# Recognizing an acidic surface on a bacterial thiamine-binding domain

A surface rich in carboxylates is costly to cover, because each one that is buried gives up water and needs a new polar partner. The target here, a bacterial thiamine-binding protein domain-containing protein, poses this problem across a site of helices, strands and loops, where aspartates and glutamates lie among glutamines and nonpolar side chains.

Target sequence: MVLLEFSMFPLGKGESVSPYVARCLKIIDDSGLDYRLHAMGTVIEGEIAQVLAVLQQCLEELATDCDRIACSAKLDYRKGASGSLSGKVARVEQQLGRSLKKGV

The binder is an antibody Fv, followed through a ranked series of variants.

Starting design: VH: QVQLVQSGAEVKKPGASVKVSCKASGYEFKFTFLHWVRQAPGQGLEWMGYIMPRFGFTKYAQNFQDRVTMTRDTSISTAYMELSRLRSDDTAVYYCARLAIGYRRSTLPYWGQGTTVTVSS VL: DIVMSQSPSSLSASVGDRVTITCKSSQSLEAFFSDRDYLAWYQQKPGKSPKLLIYWASTRASGVPDRFSGSGSGTDFTLTISSLQPEDFATYYCQQLSSTATFGQGTKLEIK

This is the structural model for those sequences.
């Protein structure tokens, strides 16, 4: 399972990028994959092929009517690992024997 | 409203193939993963695999890997499941099912009506 | 693959009874991203497609009566029907849907 965090929007479309971001969010939502919006973009959870397919769909969707597209993407791959981001932080705290100050 | 309408019942001989169709309406077919599940008489639900319609990416359950092919035609919003080298224990109802939209990844709330496939000598 | 085990395989009960069905997964179903568990419960009546009851282990699907509740986390999950009604006699399945879909073997609930 992987987490994919990305942001994607066109360049050179003037003041309104909201319609283009909305088209990507519909694709993400329609995929049925677990996702969350946050300040720096959208995070999607799935298998490697699933999350990359959503990324590709978003890019190809915007490419139908956008000449230039910016995308920043980060992947966090975990073999055999389980649990949420909350569980990940809890595991580190258990190893240190104390609570950490949490962001977000 | 989301609807999944499947092809009619089939009777096949051992060694033949069957191709079941699932026509989708009420949503953007190409963006949503579609699953196939079967149920033998008196038995539980058995997952067979999924297809991502836009690109045709598939994942098959290990015990079907060499006999199942999942395809689609996005122009008519229709998915297909083909099972080859049929045996009598492939007699079952075959369902297509769609993932929930949004934060309900762990769910299949939309099911086709089922297609009965009977394999007999 | 993730193995899902349900208990019991069958259950006889009367209208008004409280019934409990358990489901155990071979791996944790906790999501990487959230505090959710990728566990759902379905009801299936003879000749019909399965109907979603519960998702994320404890969230009731739209239109599902309050008498159905889900609980548990990680590997151990429970479906409870607090006051059994005549229309509740059916087979119930738990399911995980992390990357594949795996069902429990089912629990047939019969009227006494």
């Amino acid at each position: 399972m992987v987490l994919l965090e990305f942001s994607m929007f066109p360049l050179g479309k003037g003041e309104s990028v909201s319609p283009y971001v909305a088209r990507c969010l519909k694709i993400i939502d329609d995929s049925g994959l677990d996702y969350r919006l946050h300040a720096m973009g959208t995070v999607i959870e799935g298998e490697i092929a699933q999350v990359l397919a959503v990324l590709q769909q978003c890019l190809e969707e915007l490419a139908t009517d956008c000449d230039r597209i910016a995308c920043s993407a980060k992947l966090d791959y975990r073999k055999g690992a389980s649990g949420s981001l909350s569980g990940k932080v809890a595991r580190v705290e258990q190893q240190l024997g104390r609570s950490l100050k949490k962001g977000v | 409203q989301v609807q999944l309408v499947q092809s009619g019942a089939e009777v096949k001989k051992p060694g033949a193939s069957v191709k079941v169709s699932c026509k989708a309406s009420g949503y953007e077919f190409k963006f949503t993963f579609l699953h196939w599940v079967r149920q033998a008489p008196g038995q539980g639900l058995e997952w067979m695999g999924y297809i991502m319609p836009r690109f045709g990416f598939t994942k098959y359950a290990q015990n079907f890997q060499d006999r199942v092919t999942m395809t689609r035609d996005t122009s008519i919003s229709t998915a297909y499941m083909e099972l080859s080298r049929l045996r009598s224990d492939d007699t079952a109802v075959y369902y297509c099912a769609r993932l929930a939209i949004g934060y309900r990844r762990s769910t299949l709330p939309y099911w086709g009506q089922g297609t009965t496939v009977t394999v007999s000598s | 693959d993730i193995v899902m085990s349900q208990s019991p395989s069958s259950l006889s009960a009367s209208v008004g009874d409280r019934v409990t069905i358990t489901c155990k997964s071979s791996q944790s179903l906790e999501a990487f991203f959230s505090d959710r568990d990728y566990l759902a419960w379905y009801q299936q009546k003879p000749g019909k497609s399965p109907k979603l009851l519960i998702y994320w282990a404890s969230t009731r699907a739209s239109g599902v009566p309050d008498r159905f509740s889900g609980s548990g986390s990680g590997t151990d999950f429970t479906l409870t029907i607090s006051s059994l009604q005549p229309e509740d006699f059916a087979t119930y399945y738990c399911q995980q849907l992390s990357s594949t879909a795996t069902f429990g073997q089912g629990t047939k609930l019969e009227i006494k």

All structures and binding outcomes described here are computed rather than measured. Each trial is compared with the parent, the best design up to that point. Numbering is sequential along each chain; binder residues carry VH or VL, and residues without a chain label belong to the target.

At the start, CDR-H1 and CDR-H2 lie against the target's helices, while CDR-H3 meets the loop from Gly32 to Asp34. In CDR-L1, VL Phe32 and VL Phe33 cover strand residues that include Met1, Leu3 and Val43.

## Trial 1: VH R105W

VH R105W is predicted to weaken binding. In the parent, this CDR-H3 arginine rests against Leu33 and Asp34. The variant cannot be placed reliably on the target, so its contacts are unknown. A flexible cation plausibly suits this acidic loop better than a rigid, neutral indole.

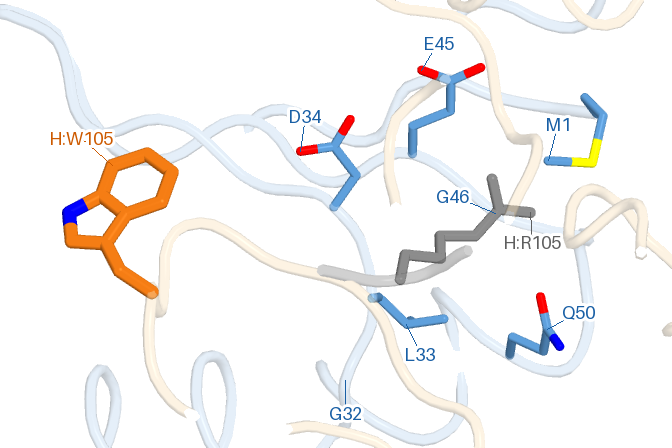
VH R105W, with the variant overlaid on the parent's pose near Gly32, Leu33 and Asp34, showing the old side chain in gray, the new one in orange and target residues in blue. Each close-up shows one of several predicted models, with close polar atoms joined by dashes; only those that persist from model to model count as bonds in the text.

## Trial 2: VH G102T

Predicted binding is essentially unchanged by VH G102T, and the parent stays. The CDR-H3 glycine only grazes Asp29, Gly32 and Leu33, and threonine keeps a faint contact with Gly32. Elsewhere, VH Phe31 loses its packing against Asp30. The position appears to accept a small side chain without gaining from it.

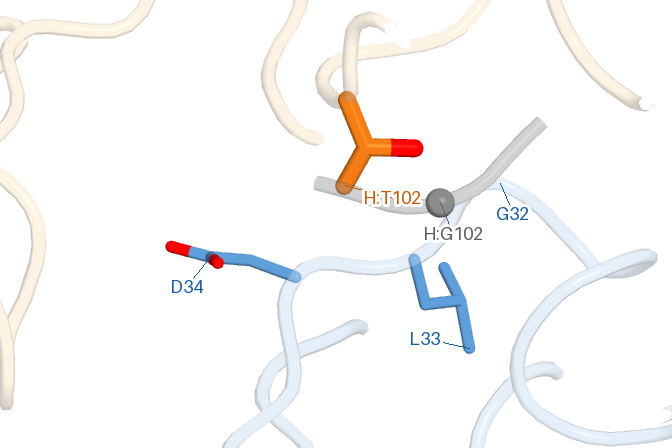
VH G102T beside Gly32, Leu33 and Asp34, with the parent overlaid on the variant's pose.

## Trial 3: VL S98N

With VL S98N, predicted affinity is much lower. The serine, in CDR-L3, makes only marginal contact with Met1, and the variant has no dependable binding geometry. So light a contact does not explain so large a loss, although a small residue may be needed to preserve the loop's shape.

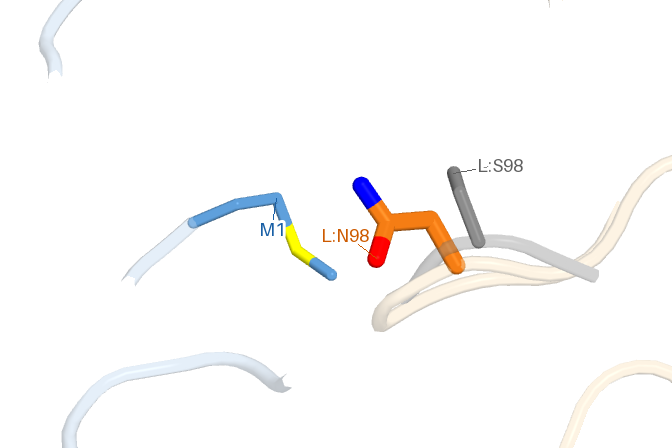
VL S98N near Met1, with the variant overlaid on the parent's pose.

## Trial 4: VH F33H and VH A100Y

The variant carrying VH F33H and VH A100Y is expected to be a much weaker binder. In the parent, VH Phe33 of CDR-H1 lies against Gln50, and VH Ala100 of CDR-H3 just reaches Gly32. The new side chains cannot be located with confidence. Histidine offers a smaller, more polar ring and tyrosine may crowd the target loop, but their effects cannot be separated.

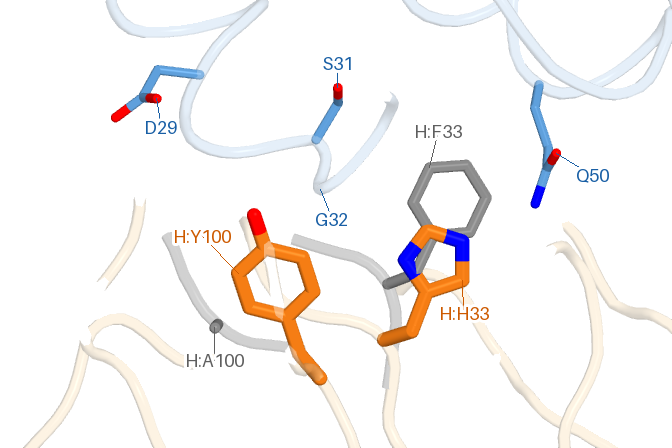
VH F33H and VH A100Y with target residues Asp29, Ser31, Gly32 and Gln50.

## Trial 5: VH R54E

VH R54E is predicted to diminish binding. This CDR-H2 arginine lies along Gln57 and forms a salt bridge with Glu60. The variant's placement is uncertain, but the charge reversal would set one carboxylate near another, making repulsion a likely cause.

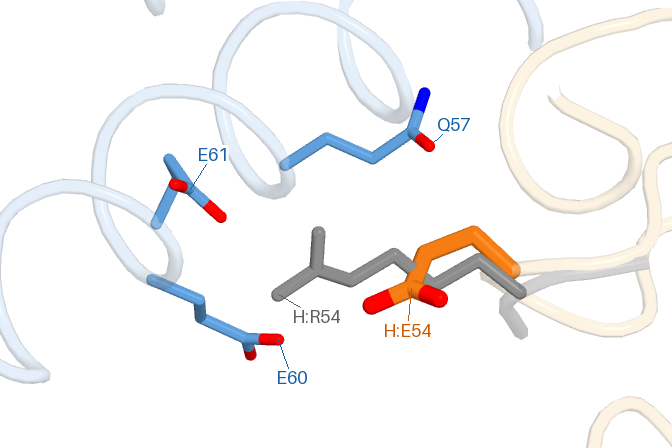
VH R54E near Gln57, Glu60 and Glu61, with the variant overlaid on the parent's pose.

## Trial 6: VL S28T

Predicted binding is sharply reduced by VL S28T. The CDR-L1 serine only brushes Ser82, and no reliable arrangement emerges for the variant, so the contacts leave the result unexplained. Threonine keeps the hydroxyl but branches close to the backbone, which might disturb the loop that carries VL Phe32 and VL Phe33.

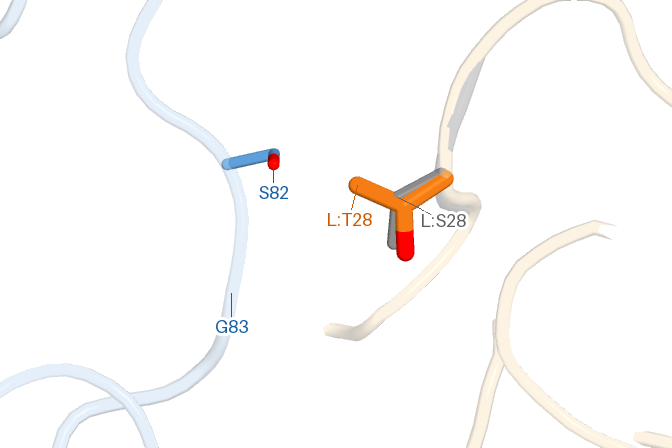
VL S28T near Ser82 and Gly83, with the variant overlaid on the parent's pose.

## Trial 7: VH F55L and VL A31S

Together, VH F55L and VL A31S are predicted to strengthen binding, and the variant becomes the parent. In CDR-H2, leucine keeps the phenylalanine's contacts with Ala53, Gln56 and Gln57 but gives up Glu60. In CDR-L1, the alanine has only glancing contacts with Asp34, Glu45 and Gly83, whereas serine forms a hydrogen bond to target Arg36. VH Arg105 also gains packing against Asp29 and hydrogen bonds to the backbones of Asp29 and Leu33.

Leucine seems large enough to cover this stretch of helix, and the new polar contacts may help, but neither mutation can be credited alone.

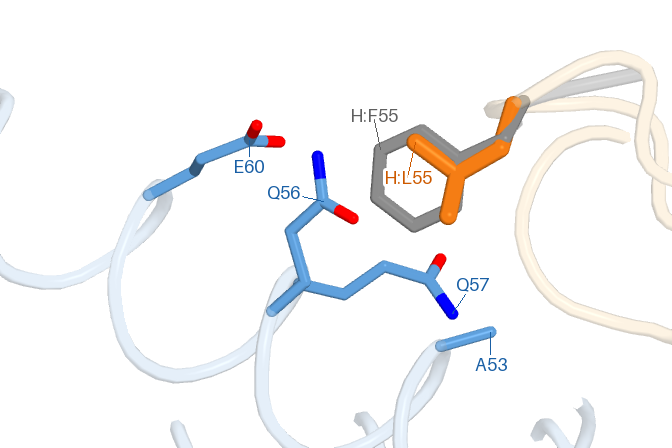
VH F55L with Ala53, Gln56, Gln57 and Glu60.

## Trial 8: VL S98F and VL S99Y

Predicted affinity is lower with VL S98F and VL S99Y. In the current parent, these CDR-L3 serines contact Met1 and Glu47, respectively. The rings keep those partners, and the phenylalanine also reaches Ala81.

CDR-L1 changes as well. It gains hydrogen bonds to Ser84 and Leu85, but VL Phe32 loses Val2, VL Phe33 loses Leu3, and VL Asp35 approaches the like-charged Asp34. The added bulk may cost more in neighboring contacts than it earns directly.

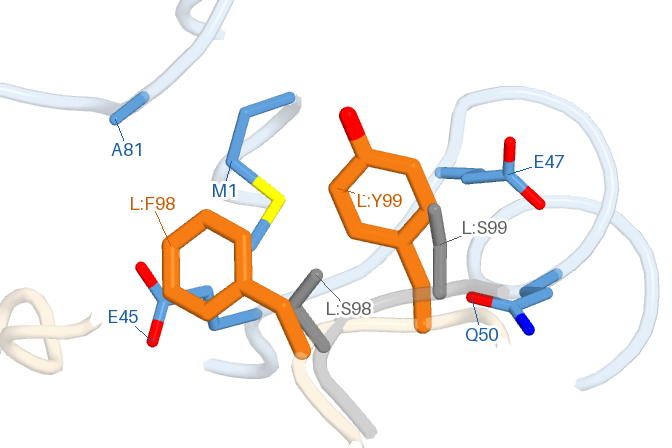
VL S98F and VL S99Y with Met1, Glu45, Glu47, Gln50 and Ala81.

## Trial 9: VL S99L

The VL S99L variant is expected to be a weaker binder. Serine sits against Glu47, whereas leucine contacts Met1. VL Phe32 again loses Val2, and VH Arg105 shifts its packing from Asp29 to Gly32 and Leu33. A small polar side chain probably suits the neighborhood of Glu47 better than a larger one, which also fits the preceding trial.

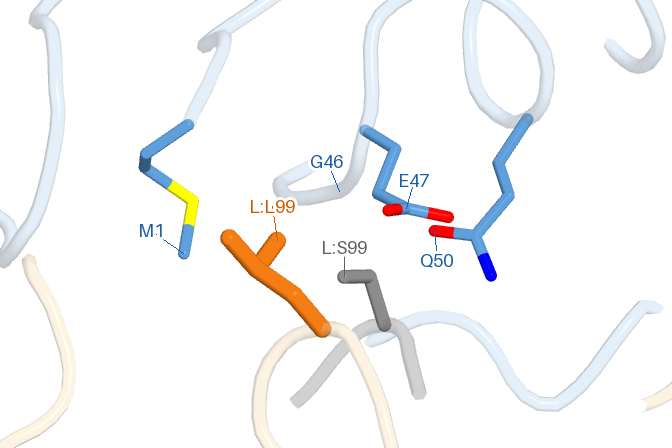
VL S99L with Met1, Gly46, Glu47 and Gln50.

## Trial 10: VH F31M and VL S31A

Combining VH F31M with the reversion VL S31A is predicted to diminish binding. In CDR-H1, VH Phe31 covers Ile27 and Asp30, while methionine merely skims target residues Asp30, Ser31 and Gln57. VL Ala31 cannot make the serine's hydrogen bond to target Arg36 and has only a slight contact with Glu45.

VH Arg105 also trades its hold on Asp29 for contact with Gly32, and VL Phe33 gains Asp34 and Tyr35. The lost ring, the lost hydroxyl or both could account for the outcome.

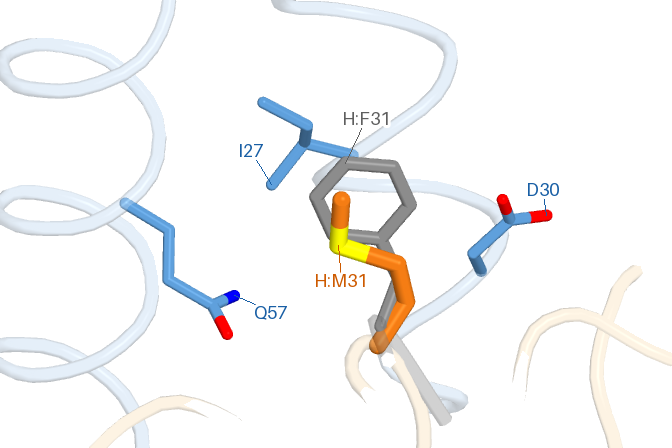
VH F31M with Ile27, Asp30 and Gln57.

## Trial 11: VH L108E

VH L108E is predicted to boost binding and is carried forward. Neither leucine nor glutamate makes a persistent target contact from this CDR-H3 position, but the Fv shifts on the target. VH Glu28 comes to lie against Lys26 and Asp30, despite sharing the latter's charge. Meanwhile VH Leu99 leaves Gly32, VH Ile101 leaves Asp30, and VH Arg105 loses its hydrogen bond to the Asp29 backbone.

These exchanges do not readily explain the gain. The effect is probably indirect, perhaps through the conformation of CDR-H3.

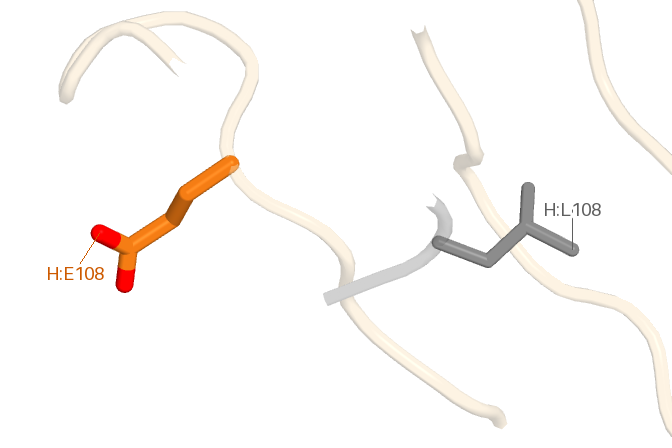
VH L108E, with the parent overlaid on the variant's pose and no target residue near enough to draw.

## Trial 12: VL E30Q

VL E30Q leaves predicted affinity about the same and is not retained. The CDR-L1 glutamate has no lasting contact with the target, and glutamine only grazes Ser86. Charge seems to matter little at this peripheral position.

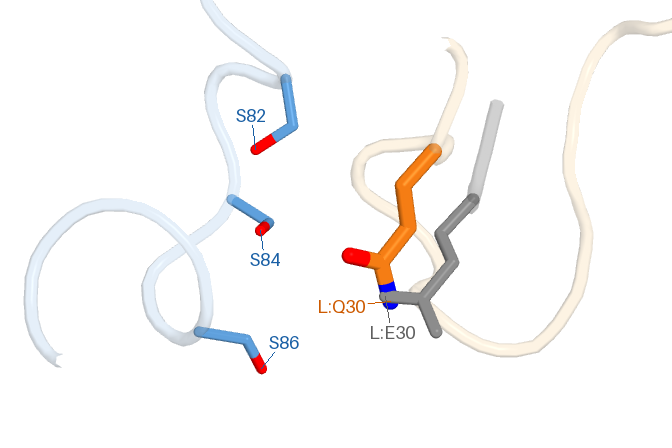
VL E30Q with Ser82, Ser84 and Ser86.

## Trial 13: VH R54H and VH R104W

With VH R54H and VH R104W, predicted binding is effectively unchanged, so the parent stays. VH His54 still lies against Gln57, though without the arginine's bond to its backbone, and a hydrogen bond to Glu60 replaces the salt bridge.

In the parent's CDR-H3, VH Arg104 forms a salt bridge with Asp29, donates hydrogen bonds to the backbones of Ile28, Asp29 and Leu33, and rests against Asp29, Gly32 and Tyr35. Tryptophan keeps only Tyr35. Elsewhere, VH Phe33 gains target Ser31, the VL Ser99 backbone bonds to Gln50, and VL Tyr38 loses Met1.

The contacts alone would suggest a loss. The arginines' polar bonds may do little more than repay the cost of shedding water, or the mutations may offset each other.

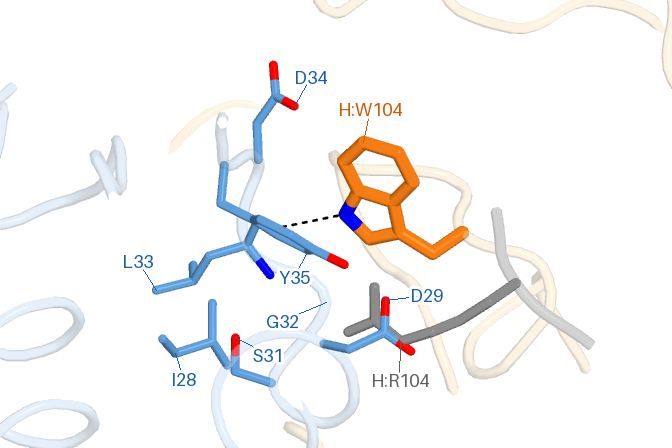
VH R104W with target residues including Ile28, Asp29, Gly32, Leu33 and Tyr35.

## Trial 14: VH I101S

Predicted affinity is higher with VH I101S, which joins the parent. Both residues make a backbone-to-backbone hydrogen bond from CDR-H3 to Gly32. Isoleucine also presses against Leu33 and Asp34, whereas serine instead bonds to the Asp34 backbone. Farther away, VL Ser28 gains a backbone-to-backbone bond with Ala81, and VL Ser98 loosens its contact with Met1.

Exposed peptide groups need polar partners when covered, so a hydroxyl probably complements this loop better than a branched hydrocarbon does.

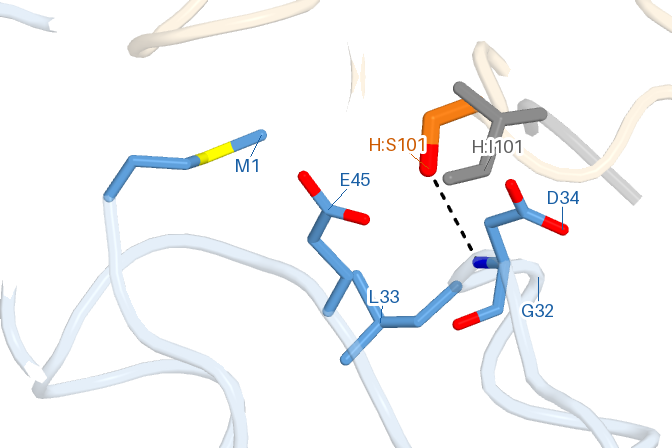
VH I101S with Met1, Gly32, Leu33, Asp34 and Glu45.

## Trial 15: VH F33N and VL S98Y

The pair VH F33N and VL S98Y is predicted to weaken binding greatly. VH Phe33 lies against Leu33 and Gln50, while asparagine scarcely reaches target Ser31 and Gln50. VL Tyr98 settles against Met1, where serine only brushes Met1 and Glu47. VH Met52 moves from Gln57 to Ala49 and Gln50, VL Phe32 loses Asp76, and the bond from VL Ser28 to Ala81 gives way to simple packing.

The result fits a preference for phenylalanine at VH 33, for serine at VL 98, or both. Only the latter position has been changed on its own.

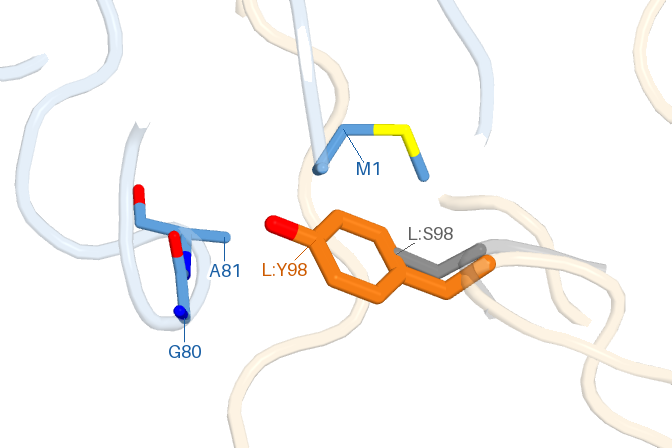
VL S98Y with Met1, Gly80 and Ala81.

## Trial 16: VL Y38P

Predicted binding is reduced by VL Y38P. This CDR-L1 tyrosine contacts Met1, Asp34 and Glu45 and forms hydrogen bonds to the acidic pair, whereas proline makes no sustained contact. The bond from VL Ser28 to Ala81 and the salt bridge from VL Asp35 to target Arg36 also disappear.

New contacts, including a hydrogen bond from VL Ser31 to Glu45, apparently fail to compensate. Proline removes both the aromatic surface and the hydroxyl, and it may also distort the loop.

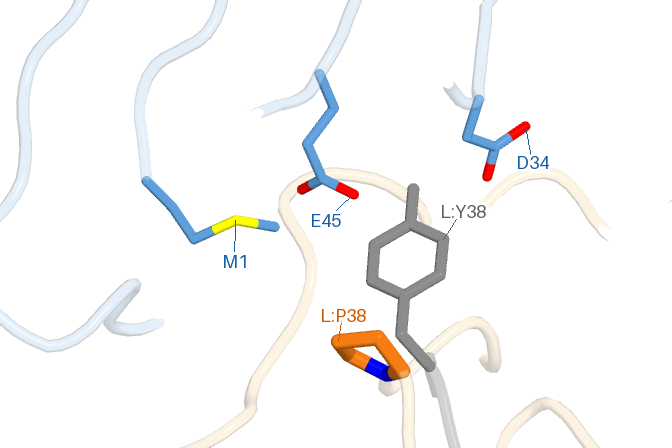
VL Y38P with Met1, Asp34 and Glu45.

## The design with VH F55L, I101S and L108E and VL A31S

The best design is the variant from trial 14. It is expected to be a much stronger binder than the starting design, and its interface is predicted with moderate confidence.

Final design: VH: QVQLVQSGAEVKKPGASVKVSCKASGYEFKFTFLHWVRQAPGQGLEWMGYIMPRLGFTKYAQNFQDRVTMTRDTSISTAYMELSRLRSDDTAVYYCARLASGYRRSTEPYWGQGTTVTVSS VL: DIVMSQSPSSLSASVGDRVTITCKSSQSLESFFSDRDYLAWYQQKPGKSPKLLIYWASTRASGVPDRFSGSGSGTDFTLTISSLQPEDFATYYCQQLSSTATFGQGTKLEIK

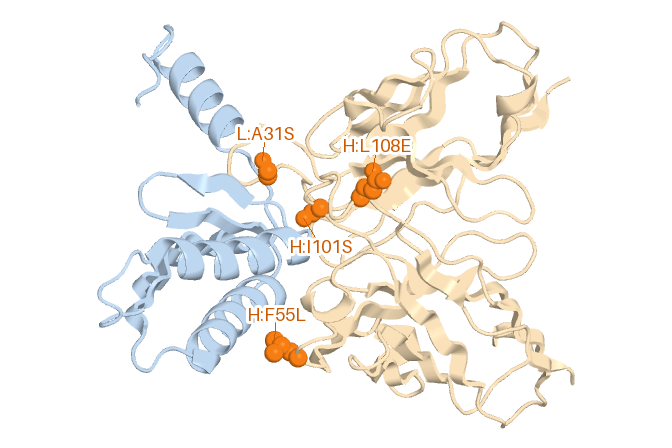
The whole final complex, with the target in pale blue, the binder in pale orange and the side chains that differ from the start as orange spheres.

## What this target wants from a binder

On the helices, the predictions favor nonpolar cover bordered by hydrogen-bond donors. VH Phe31 covers Ile27 and Asp30, VH Phe33 spans Gln50 and the adjacent Leu33, and leucine suffices at VH 55, although all this evidence comes from paired mutations. VH Arg54 pairs with Glu60, and histidine appears tolerable there. The untested VH Tyr50 and VH Lys59 engage Glu47.

Around the loop from Gly32 to Asp34, they favor polar groups that meet the backbone, most clearly serine at VH 101. VH Arg104 is well connected here but may be replaceable. Glutamate is preferred to leucine at VH 108, apparently indirectly.

On the strands, the modelled interface rests on the rings of VL Phe32 and VL Phe33, both untested, and on VL Tyr38, which partners Asp34 and Glu45. Serine is favored at VL 28, 98 and 99, and possibly at VL 31.

The predictions argue against enlarging the serines at VL 28, 98 and 99, facing Glu60 with a carboxylate, placing proline at VL 38 and, at least in the starting pose, placing tryptophan at VH 105. Overall, they favor keeping most of the existing aromatic cover and meeting the polar surface around it with small hydrogen-bonding side chains.